The target was chemical-damaging agent resistance protein C from Gammaproteobacteria.

Target sequence: MAISLTKGQNVSLSKTDPSLKNVLVGLGWDARSTDGQNFDLDASIFMTKENGKVPSDSYFIFYNQVHSPCGGVEHTGDNLTGGGDGDDESIIVKLDQIQNDIKSLFIAVTIHEAEARRQNFGQVSNAFVRLVNHDTDEEIVRFDLSEDYSTETAMIFGEIYRHNGEWKFRAVGQGYSGGLYALCQQYGVNVG

Starting binder sequence: DEEERDAEFLRRYRRYRRRLDRLMRQYKGSTSGREKFRLIEMMKAVGAPIRRLVKANLEWKAQ

This is the structural model for those sequences.
């Protein structure tokens, strides 16, 4: 009984599934190049405090930085076995292990070398984010991105956040120009 | 055969992983934001062919 969200909607994860401890964040997309160049997308998490900034660069979780310092977020890395329900990338969030001063987890997808390859999210279709109770394998919430992002090279798909003692999820679907660099600057990751 | 293909896949995969591990050590040891971002980009550049290699291997196995 997954809740389908549209952009800007939110839902209480704690109330929807009171047993929820381990969230699988599944991400998927179709990206096809028409000029023979590779079209590579990467998923990441920015773990931010109330002020909207990461506590340190270690709270930017990406392909090769697979664990947060608090242990609450794990990028699963390569899927060598092909498990999962069509997700291109997945991230594990252990809600009760997330450090108390972390307010939000922003779920980001960026295009590798987008400017050099002349690629943007307007060339991406069927993009989605879904949250699954990792202990029961039940999908709790899903957001299918449906807007045209033809000027953007980075996206925030969704946000998992604390609100009034609960964990909530917000369908964001906001595009950004400037790629990963712009997101890192926004969330306070030291990129020069 | 399948055993030879699996072995070749694992050899290529492990070669990429060793390069990623070296880059990650440099990243963790850096205090320069410009260098850290460059290293993130380098790790993504190595990771992209890994994901393609893994995808191709899975597609082959599903035949």
């Amino acid at each position: 009984m997954a809740i389908s969200l549209t952009k800007g909607q939110n839902v209480s994860l704690s109330k929807t599934d009171p047993s929820l401890k381990n969230v699988l964040v599944g991400l998927g997309w179709d990206a096809r190049s028409t000029d023979g160049q590779n079209f590579d997308l990467d998923a990441s998490i920015f773990m931010t405090k109330e002020n909207g900034k990461v506590p340190s660069d270690s709270y930017f979780i990406f392909y090769n930085q697979v664990h947060s310092p608090c242990g609450g977020v794990e990028h699963t890395g390569d899927n060598l076995t092909g498990g999962g329900d069509g997700d291109d990338e997945s991230i594990i969030v252990k809600l009760d292990q997330i450090q108390n001063d972390i307010k939000s987890l922003f779920i980001a997808v960026t295009i590798h070398e987008a400017e050099a390859r002349r690629q943007n999210f307007g060339q991406v279709s069927n993009a989605f984010v879904r949250l699954v109770n990792h202990d029961t394998d039940e999908e709790i919430v899903r957001f299918d991105l449906s807007e045209d992002y033809s000027t953007e090279t980075a996206m925030i798909f969704g946000e998992i956040y604390r609100h009034n003692g609960e964990w909530k999820f917000r369908a964001v679907g906001q595009g950004y120009s400037g790629g990963l660099y712009a997101l890192c600057q926004q969330y306070g990751v030291n990129v020069g | 055969d399948e055993e030879e293909r699996d072995a070749e896949f694992l050899r290529r995969y492990r070669r990429y992983r060793r390069r990623l591990d070296r880059l990650m050590r440099q990243y963790k040891g850096s205090t320069s934001g410009r260098e850290k971002f460059r290293l993130i980009e380098m790790m993504k550049a190595v990771g992209a062919p890994i994901r393609r290699l893994v995808k191709a291997n899975l597609e082959w196995k599903a035949q």

All structures and outcomes were computed, not measured, with each effect judged by comparing predicted interfaces.

## Mutant 1: L20E+Y27L

In the binder's first helix, L20 lay against target Y63 and N64, with a backbone hydrogen bond to N64, while Y27 rested on target F62. L20E+Y27L was predicted to diminish binding sharply, and the starting sequence remained the working design. The mutant could not be placed reliably on the target. Burying a charge or removing an aromatic contact may have been responsible, but the two effects could not be separated.

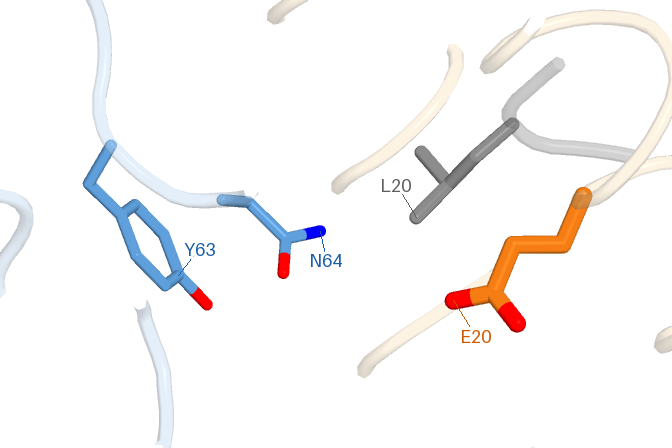
L20E is shown with target Y63 and N64, with the old side chain gray, the new one orange and target residues blue. Throughout, dashed lines are the polar contacts of just the one model drawn; the text counts only contacts that most of the models share.

## Mutant 2: R34F

R34, in the binder's second helix, only grazed target V191 and G192. R34F underperformed badly in silico and was discarded. No dependable binding pose emerged. An aromatic ring may suit this probably exposed position less well than a flexible, charged side chain, although the sparse original contacts did not explain so large a loss.

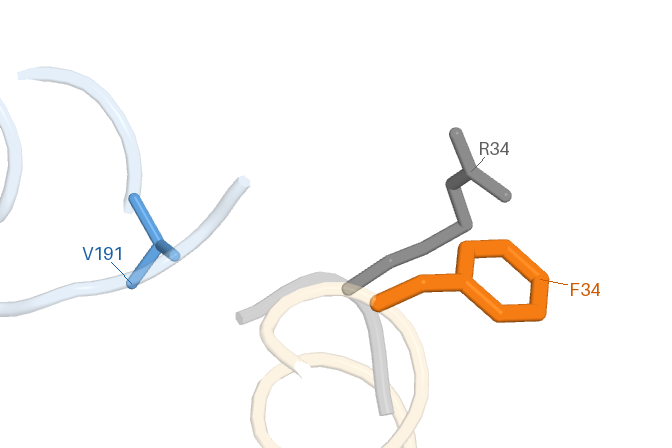
R34F is overlaid on the earlier design's pose, beside target V191.

## Mutant 3: R34K+R51K

Two arginines in the binder's second helix became lysines: R34, which brushed target V191 and G192, and R51, which formed salt bridges with target D42 and E89. The mutant outperformed the working design in silico and took its place. K34 remained peripheral. K51 kept the salt bridges, added a hydrogen bond to the backbone of target L41 and lay against target Y63. Lysine's compact charged tip may fit this acidic site better than arginine's broad one, though this comparison alone could not credit either replacement.

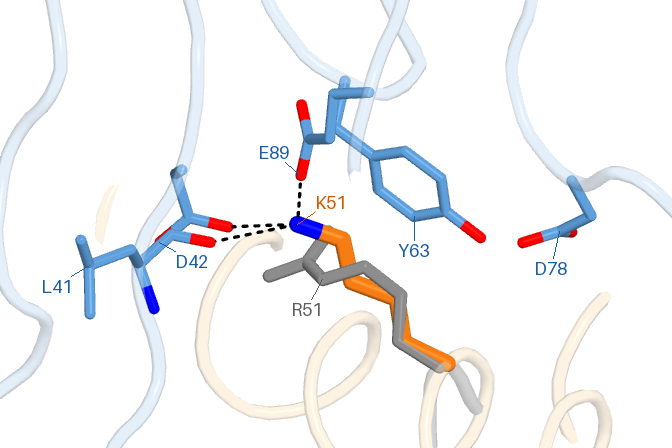
R51K is shown with target L41, D42, Y63, D78 and E89.

## Mutant 4: I50T

Binder I50, in the second helix, made only glancing contact with target Y63 and D78. I50T was predicted to boost binding and was carried forward. Threonine touched the same residues just as lightly, so the contacts did not account for the gain. A smaller, polar side chain may be easier to accommodate near the target's charged D78.

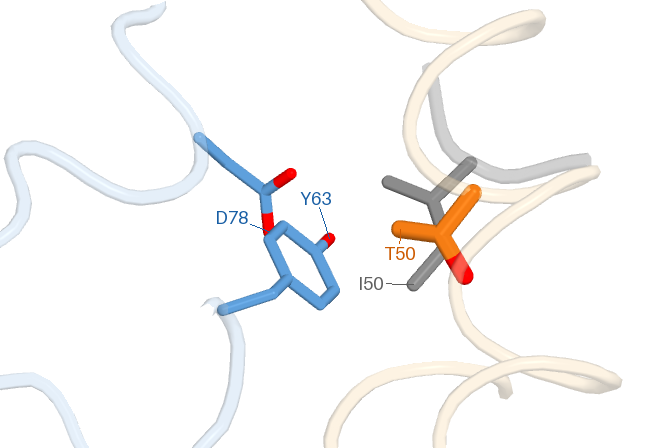
I50T is shown beside target Y63 and D78.

## Mutant 5: M43Q

From the binder's second helix, M43 pressed against target F62 and N64. A large predicted drop in binding followed its replacement with glutamine, and methionine was retained. Q43 kept these neighbors and even gained a hydrogen bond to N64. That bond probably did not repay the cost of stripping water from an amide and setting it against the ring of F62.

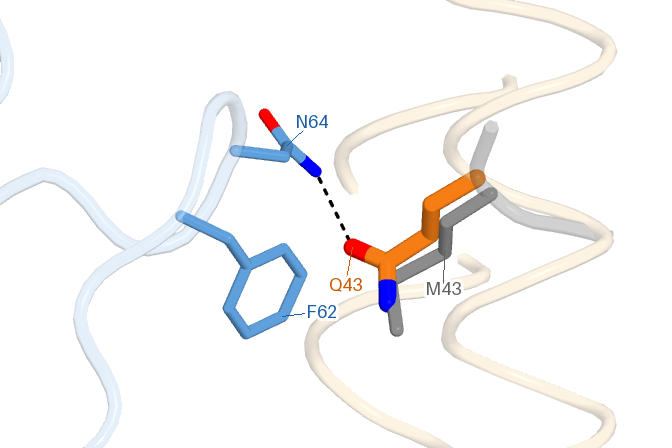
M43Q is shown with target F62 and N64.

## Mutant 6: F37Y

F37, in the binder's second helix, covered a hydrophobic patch formed by target L180, Y181 and V191. F37Y left predicted binding essentially unchanged and was not adopted. Tyrosine stayed on Y181 and V191 and hydrogen-bonded to the Y181 backbone, but lost L180, while binder K44 no longer nestled against target D42. The polar gain and the packing losses may have canceled out.

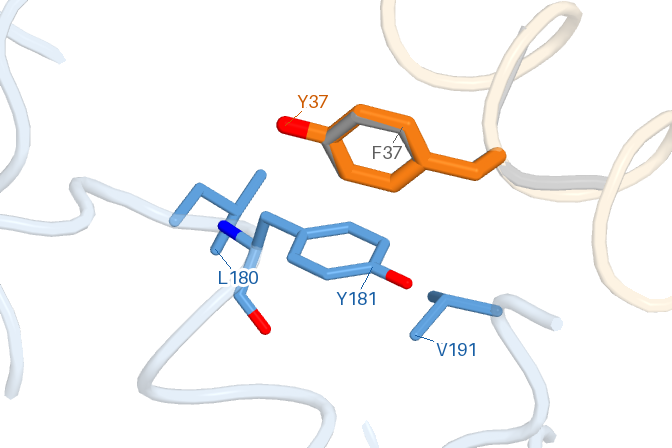
F37Y is shown against target L180, Y181 and V191.

## Mutant 7: A48R

The small A48 of the binder's second helix sat against target D40. A48R underperformed the working design in silico and was dropped. Arginine contacted target D40 and H112 and formed salt bridges with D40 and D42. Elsewhere, however, binder F9 and Y13 lost contact with target L80, and binder K44 with H112. Accommodating the long side chain may have shifted the binder enough to outweigh the new charge pairs.

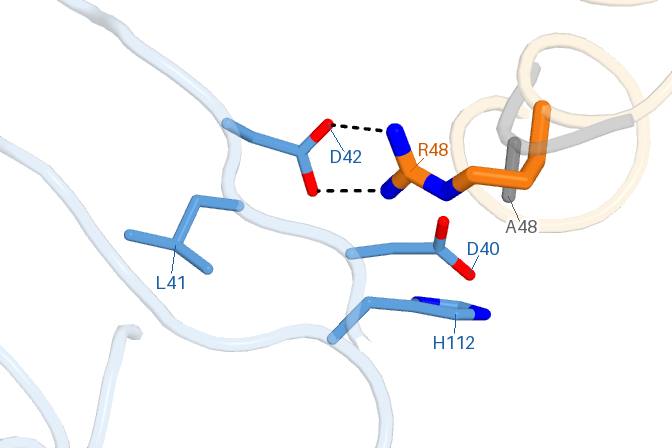
A48R is shown with target D40, L41, D42 and H112.

## Mutant 8: K34R

K34R restored the original residue at a second-helix position where the binder's lysine skimmed target V191 and G192. The two designs performed comparably in silico, so K34 stayed. Arginine was equally peripheral, although binder K44 lost its close packing with target D42. This neutral reversion suggested that R51K had supplied the gain in mutant 3.

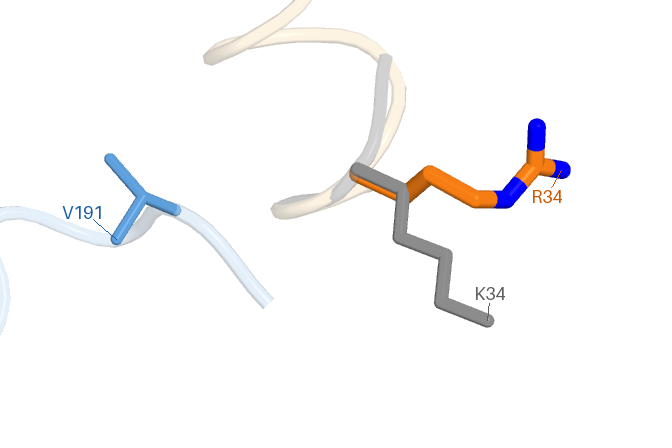
K34R is shown beside target V191.

## Mutant 9: K44E

K44, in the binder's second helix, touched target D42, H112 and L180 and formed a salt bridge with D42. Reversing its charge with K44E had little effect on predicted binding, and the working design was kept. Glutamate retained contact with H112 but placed a negative charge close to D42. Tolerance of this unfavorable pairing implied that the original salt bridge offered little net benefit.

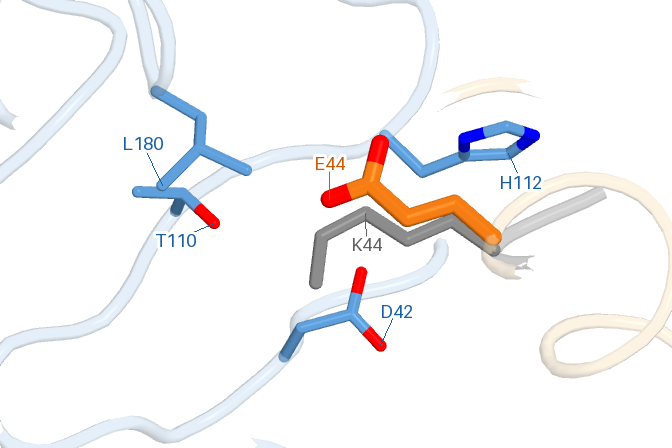
K44E is shown with target D42, T110, H112 and L180.

## Mutant 10: R17E+V54S

Binder R17, in the first helix, hydrogen-bonded to target N64, and V54, in the second, rested on target D78 and L80. Together, R17E+V54S were predicted to diminish binding greatly, and neither was kept. E17 merely brushed target Q65, while S54 hydrogen-bonded to D78 but left L80. Binder Y13 lost its hydrogen bond to D78, and target N64 lost its backbone hydrogen bond with binder L20 and its contact with M43. New contacts from binder Y27 and I40 to target F62 apparently could not compensate. Either replacement could have caused the disruption.

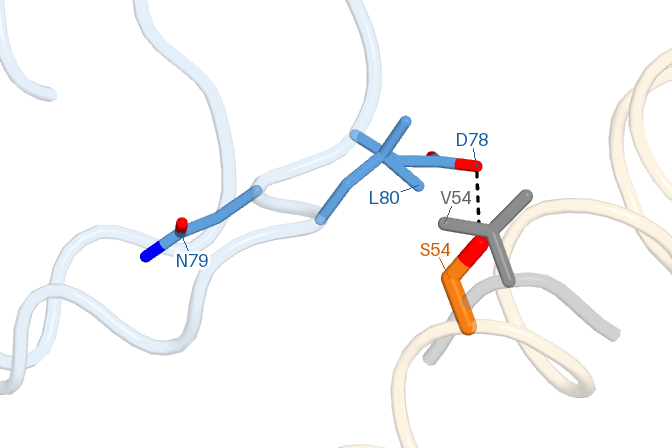
V54S is shown with target D78, N79 and L80.

## Mutant 11: F37M

F37M substituted a flexible chain for the binder ring that lay on target L180, Y181 and V191. Predicted binding stayed about level, and F37 remained. Methionine reached Y181 and V191 but not L180. Binder T31 gained a backbone hydrogen bond to target N190, while binder K36 and I40 lost packing against target D57 and F60, respectively. The patch seemed not to require an aromatic partner.

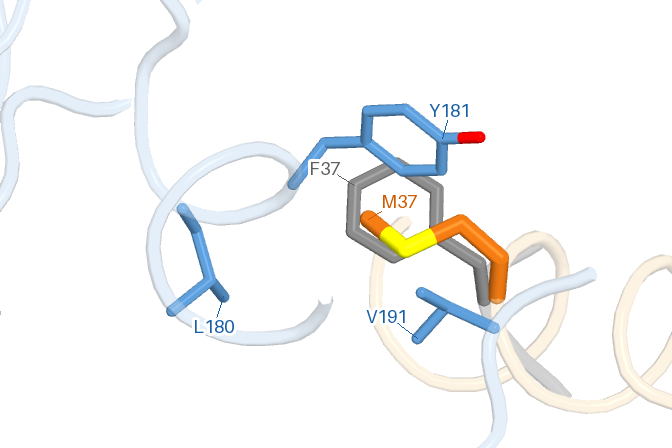
F37M is shown against target L180, Y181 and V191.

## Mutant 12: L20F

In the working design, first-helix L20 touched target N64 and made a backbone hydrogen bond to it. L20F was predicted to diminish binding and was set aside. Phenylalanine contacted target Y63 and N64, but the hydrogen bond disappeared. Binder M24 and Y27 picked up target F62, whereas binder M43 lost N64. The bulkier ring probably disturbed the close fit around this target loop.

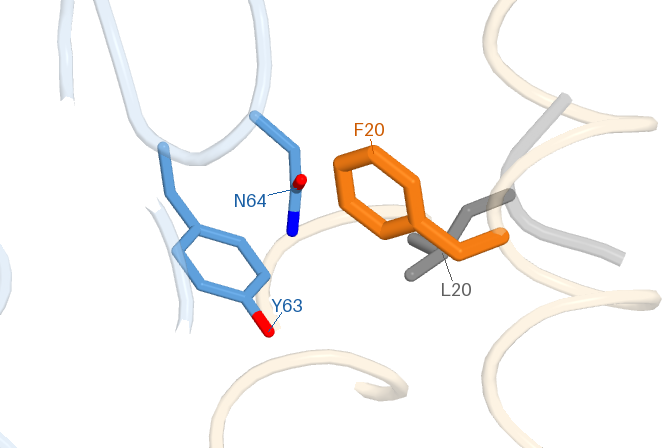
L20F is shown with target Y63 and N64.

## Mutant 13: K44L

K44L removed the charge from the binder lysine that paired with target D42 and also touched H112 and L180. This mutant outperformed its parent in silico and became the working design. Leucine lay against D42 without a salt bridge, and binder I40, one helical turn away, gained contact with target F62. Since lysine and glutamate had performed alike, either charge may have paid a penalty for partial burial that leucine avoided.

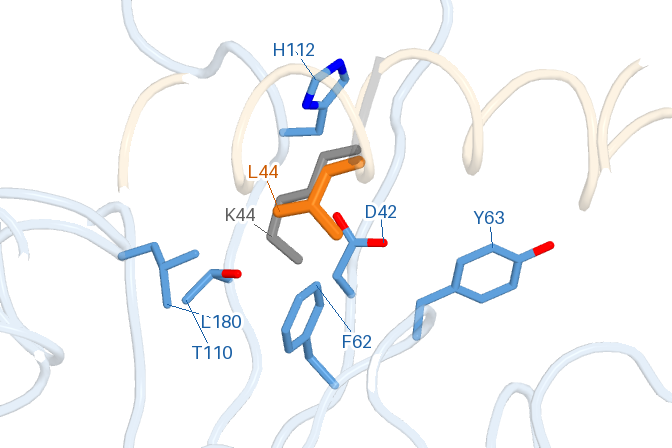
K44L is shown with target D42, F62, Y63, T110, H112 and L180.

## Mutant 14: K51S

Binder K51 bridged target D42 and E89, hydrogen-bonded to the L41 backbone and ran alongside Y63. With K51S, predicted binding diminished steeply, so lysine was retained. Serine scarcely reached target Y63 and D78 and made none of those polar bonds. Binder Y27 and A48 gained contacts with target F62 and H112, respectively, but binder M43 lost target N64, and binder R52 approached the like-charged target R117. The site appeared to need both reach and positive charge.

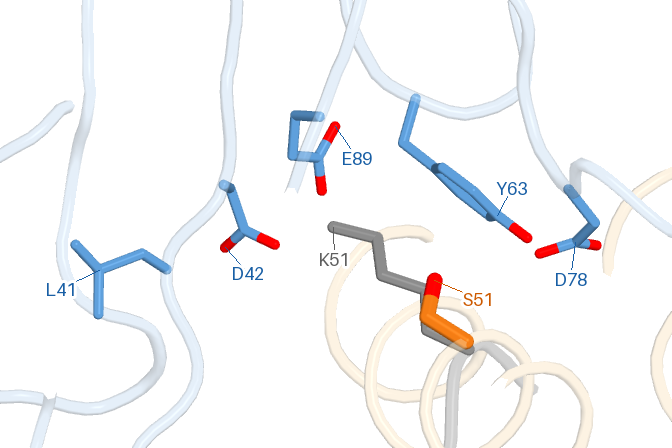
K51S is shown with target L41, D42, Y63, D78 and E89.

## Mutant 15: Y13N

Y13, in the binder's first helix, lay across target D78 and L80 and hydrogen-bonded to D78. Y13N underperformed by a wide margin in silico and was rejected. Its position on the target was too uncertain to assign contacts. Asparagine can form hydrogen bonds, but it was probably too short to reach D78 and lacked a ring to cover L80.

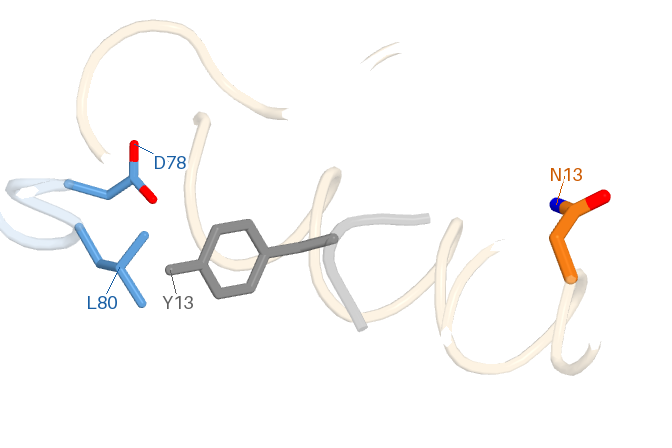
Y13N is overlaid on the earlier design's pose, with target D78 and L80.

## Mutant 16: K51I

K51I put a branched hydrophobic residue in place of the binder lysine that engaged target L41, D42, Y63 and E89. The mutant underperformed in silico, leaving K51 in place. Isoleucine preserved contact with Y63 but lost the salt bridges and the hydrogen bond. Binder K55 gained target L80, and binder L58 lost target T81. Retained packing against Y63 may explain why the decline was milder than with serine.

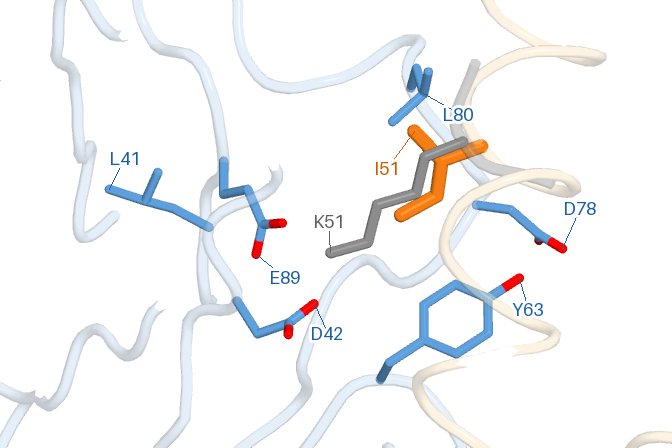
K51I is shown with target L41, D42, Y63, D78, L80 and E89.

## Mutant 17: F37L

F37L introduced a smaller aliphatic side chain where the binder's phenylalanine met target L180, Y181 and V191. It roughly matched the working design in silico and was not carried forward. Like tyrosine and methionine, leucine kept Y181 and V191 while giving up L180, which suggested that the L180 contact was dispensable.

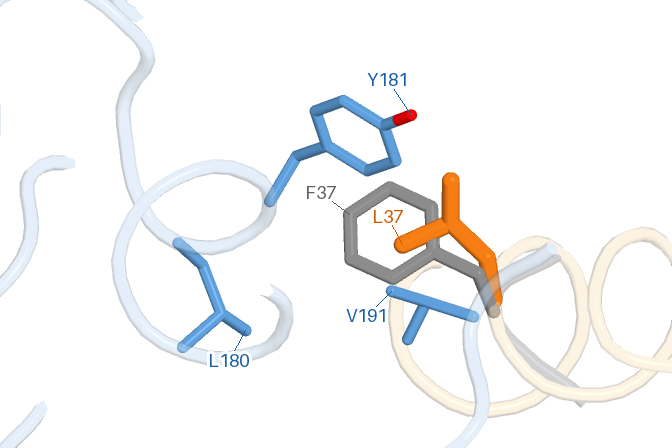
F37L is shown against target L180, Y181 and V191.

## Final design and target preferences

The best design was mutant 13, which carried R34K+K44L+I50T+R51K. It far outperformed the starting design in silico, and its interface was predicted with confidence.

Final binder sequence: DEEERDAEFLRRYRRYRRRLDRLMRQYKGSTSGKEKFRLIEMMLAVGAPTKRLVKANLEWKAQ

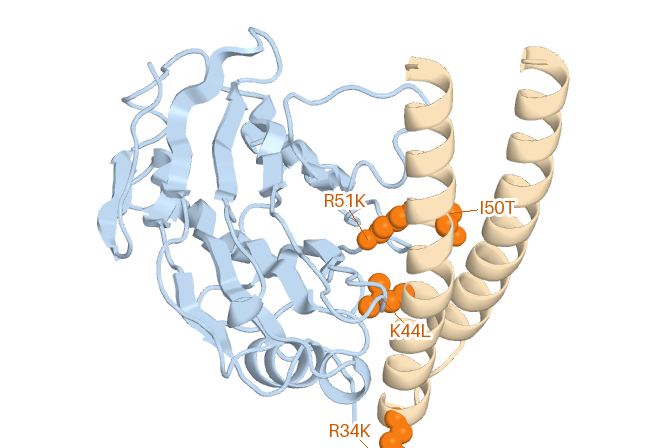
The final complex is shown with the target pale blue, the binder pale orange and the side chains that differ from the start as orange spheres.

The predictions favored a long, positively charged side chain at binder position 51, apparently lysine over arginine, to engage target D42 and E89. Around the target loop from F60 to Q65, they favored nonpolar residues of moderate size, notably binder L20 and M43, accompanied by the untested M24 and I40. At target D78 and L80, they favored the ring and hydroxyl of binder Y13, with F9, V54 and L58 also covering L80. Binder R17 hydrogen-bonded to target N64, and binder K36 and R52 paired with target D57 and D40, but their individual contributions were not isolated.

Elsewhere on the binder, leucine was preferred to either charge at 44, and threonine to isoleucine at 50. Position 37 accepted several sizable, largely hydrophobic side chains against target Y181 and V191, while position 34 accepted lysine or arginine but not phenylalanine. The predictions argued against shortening Y13, removing the charge of K51, enlarging L20 or making M43 polar. They also gave no reward for new hydrogen bonds or salt bridges that came at the expense of existing packing, as with A48R.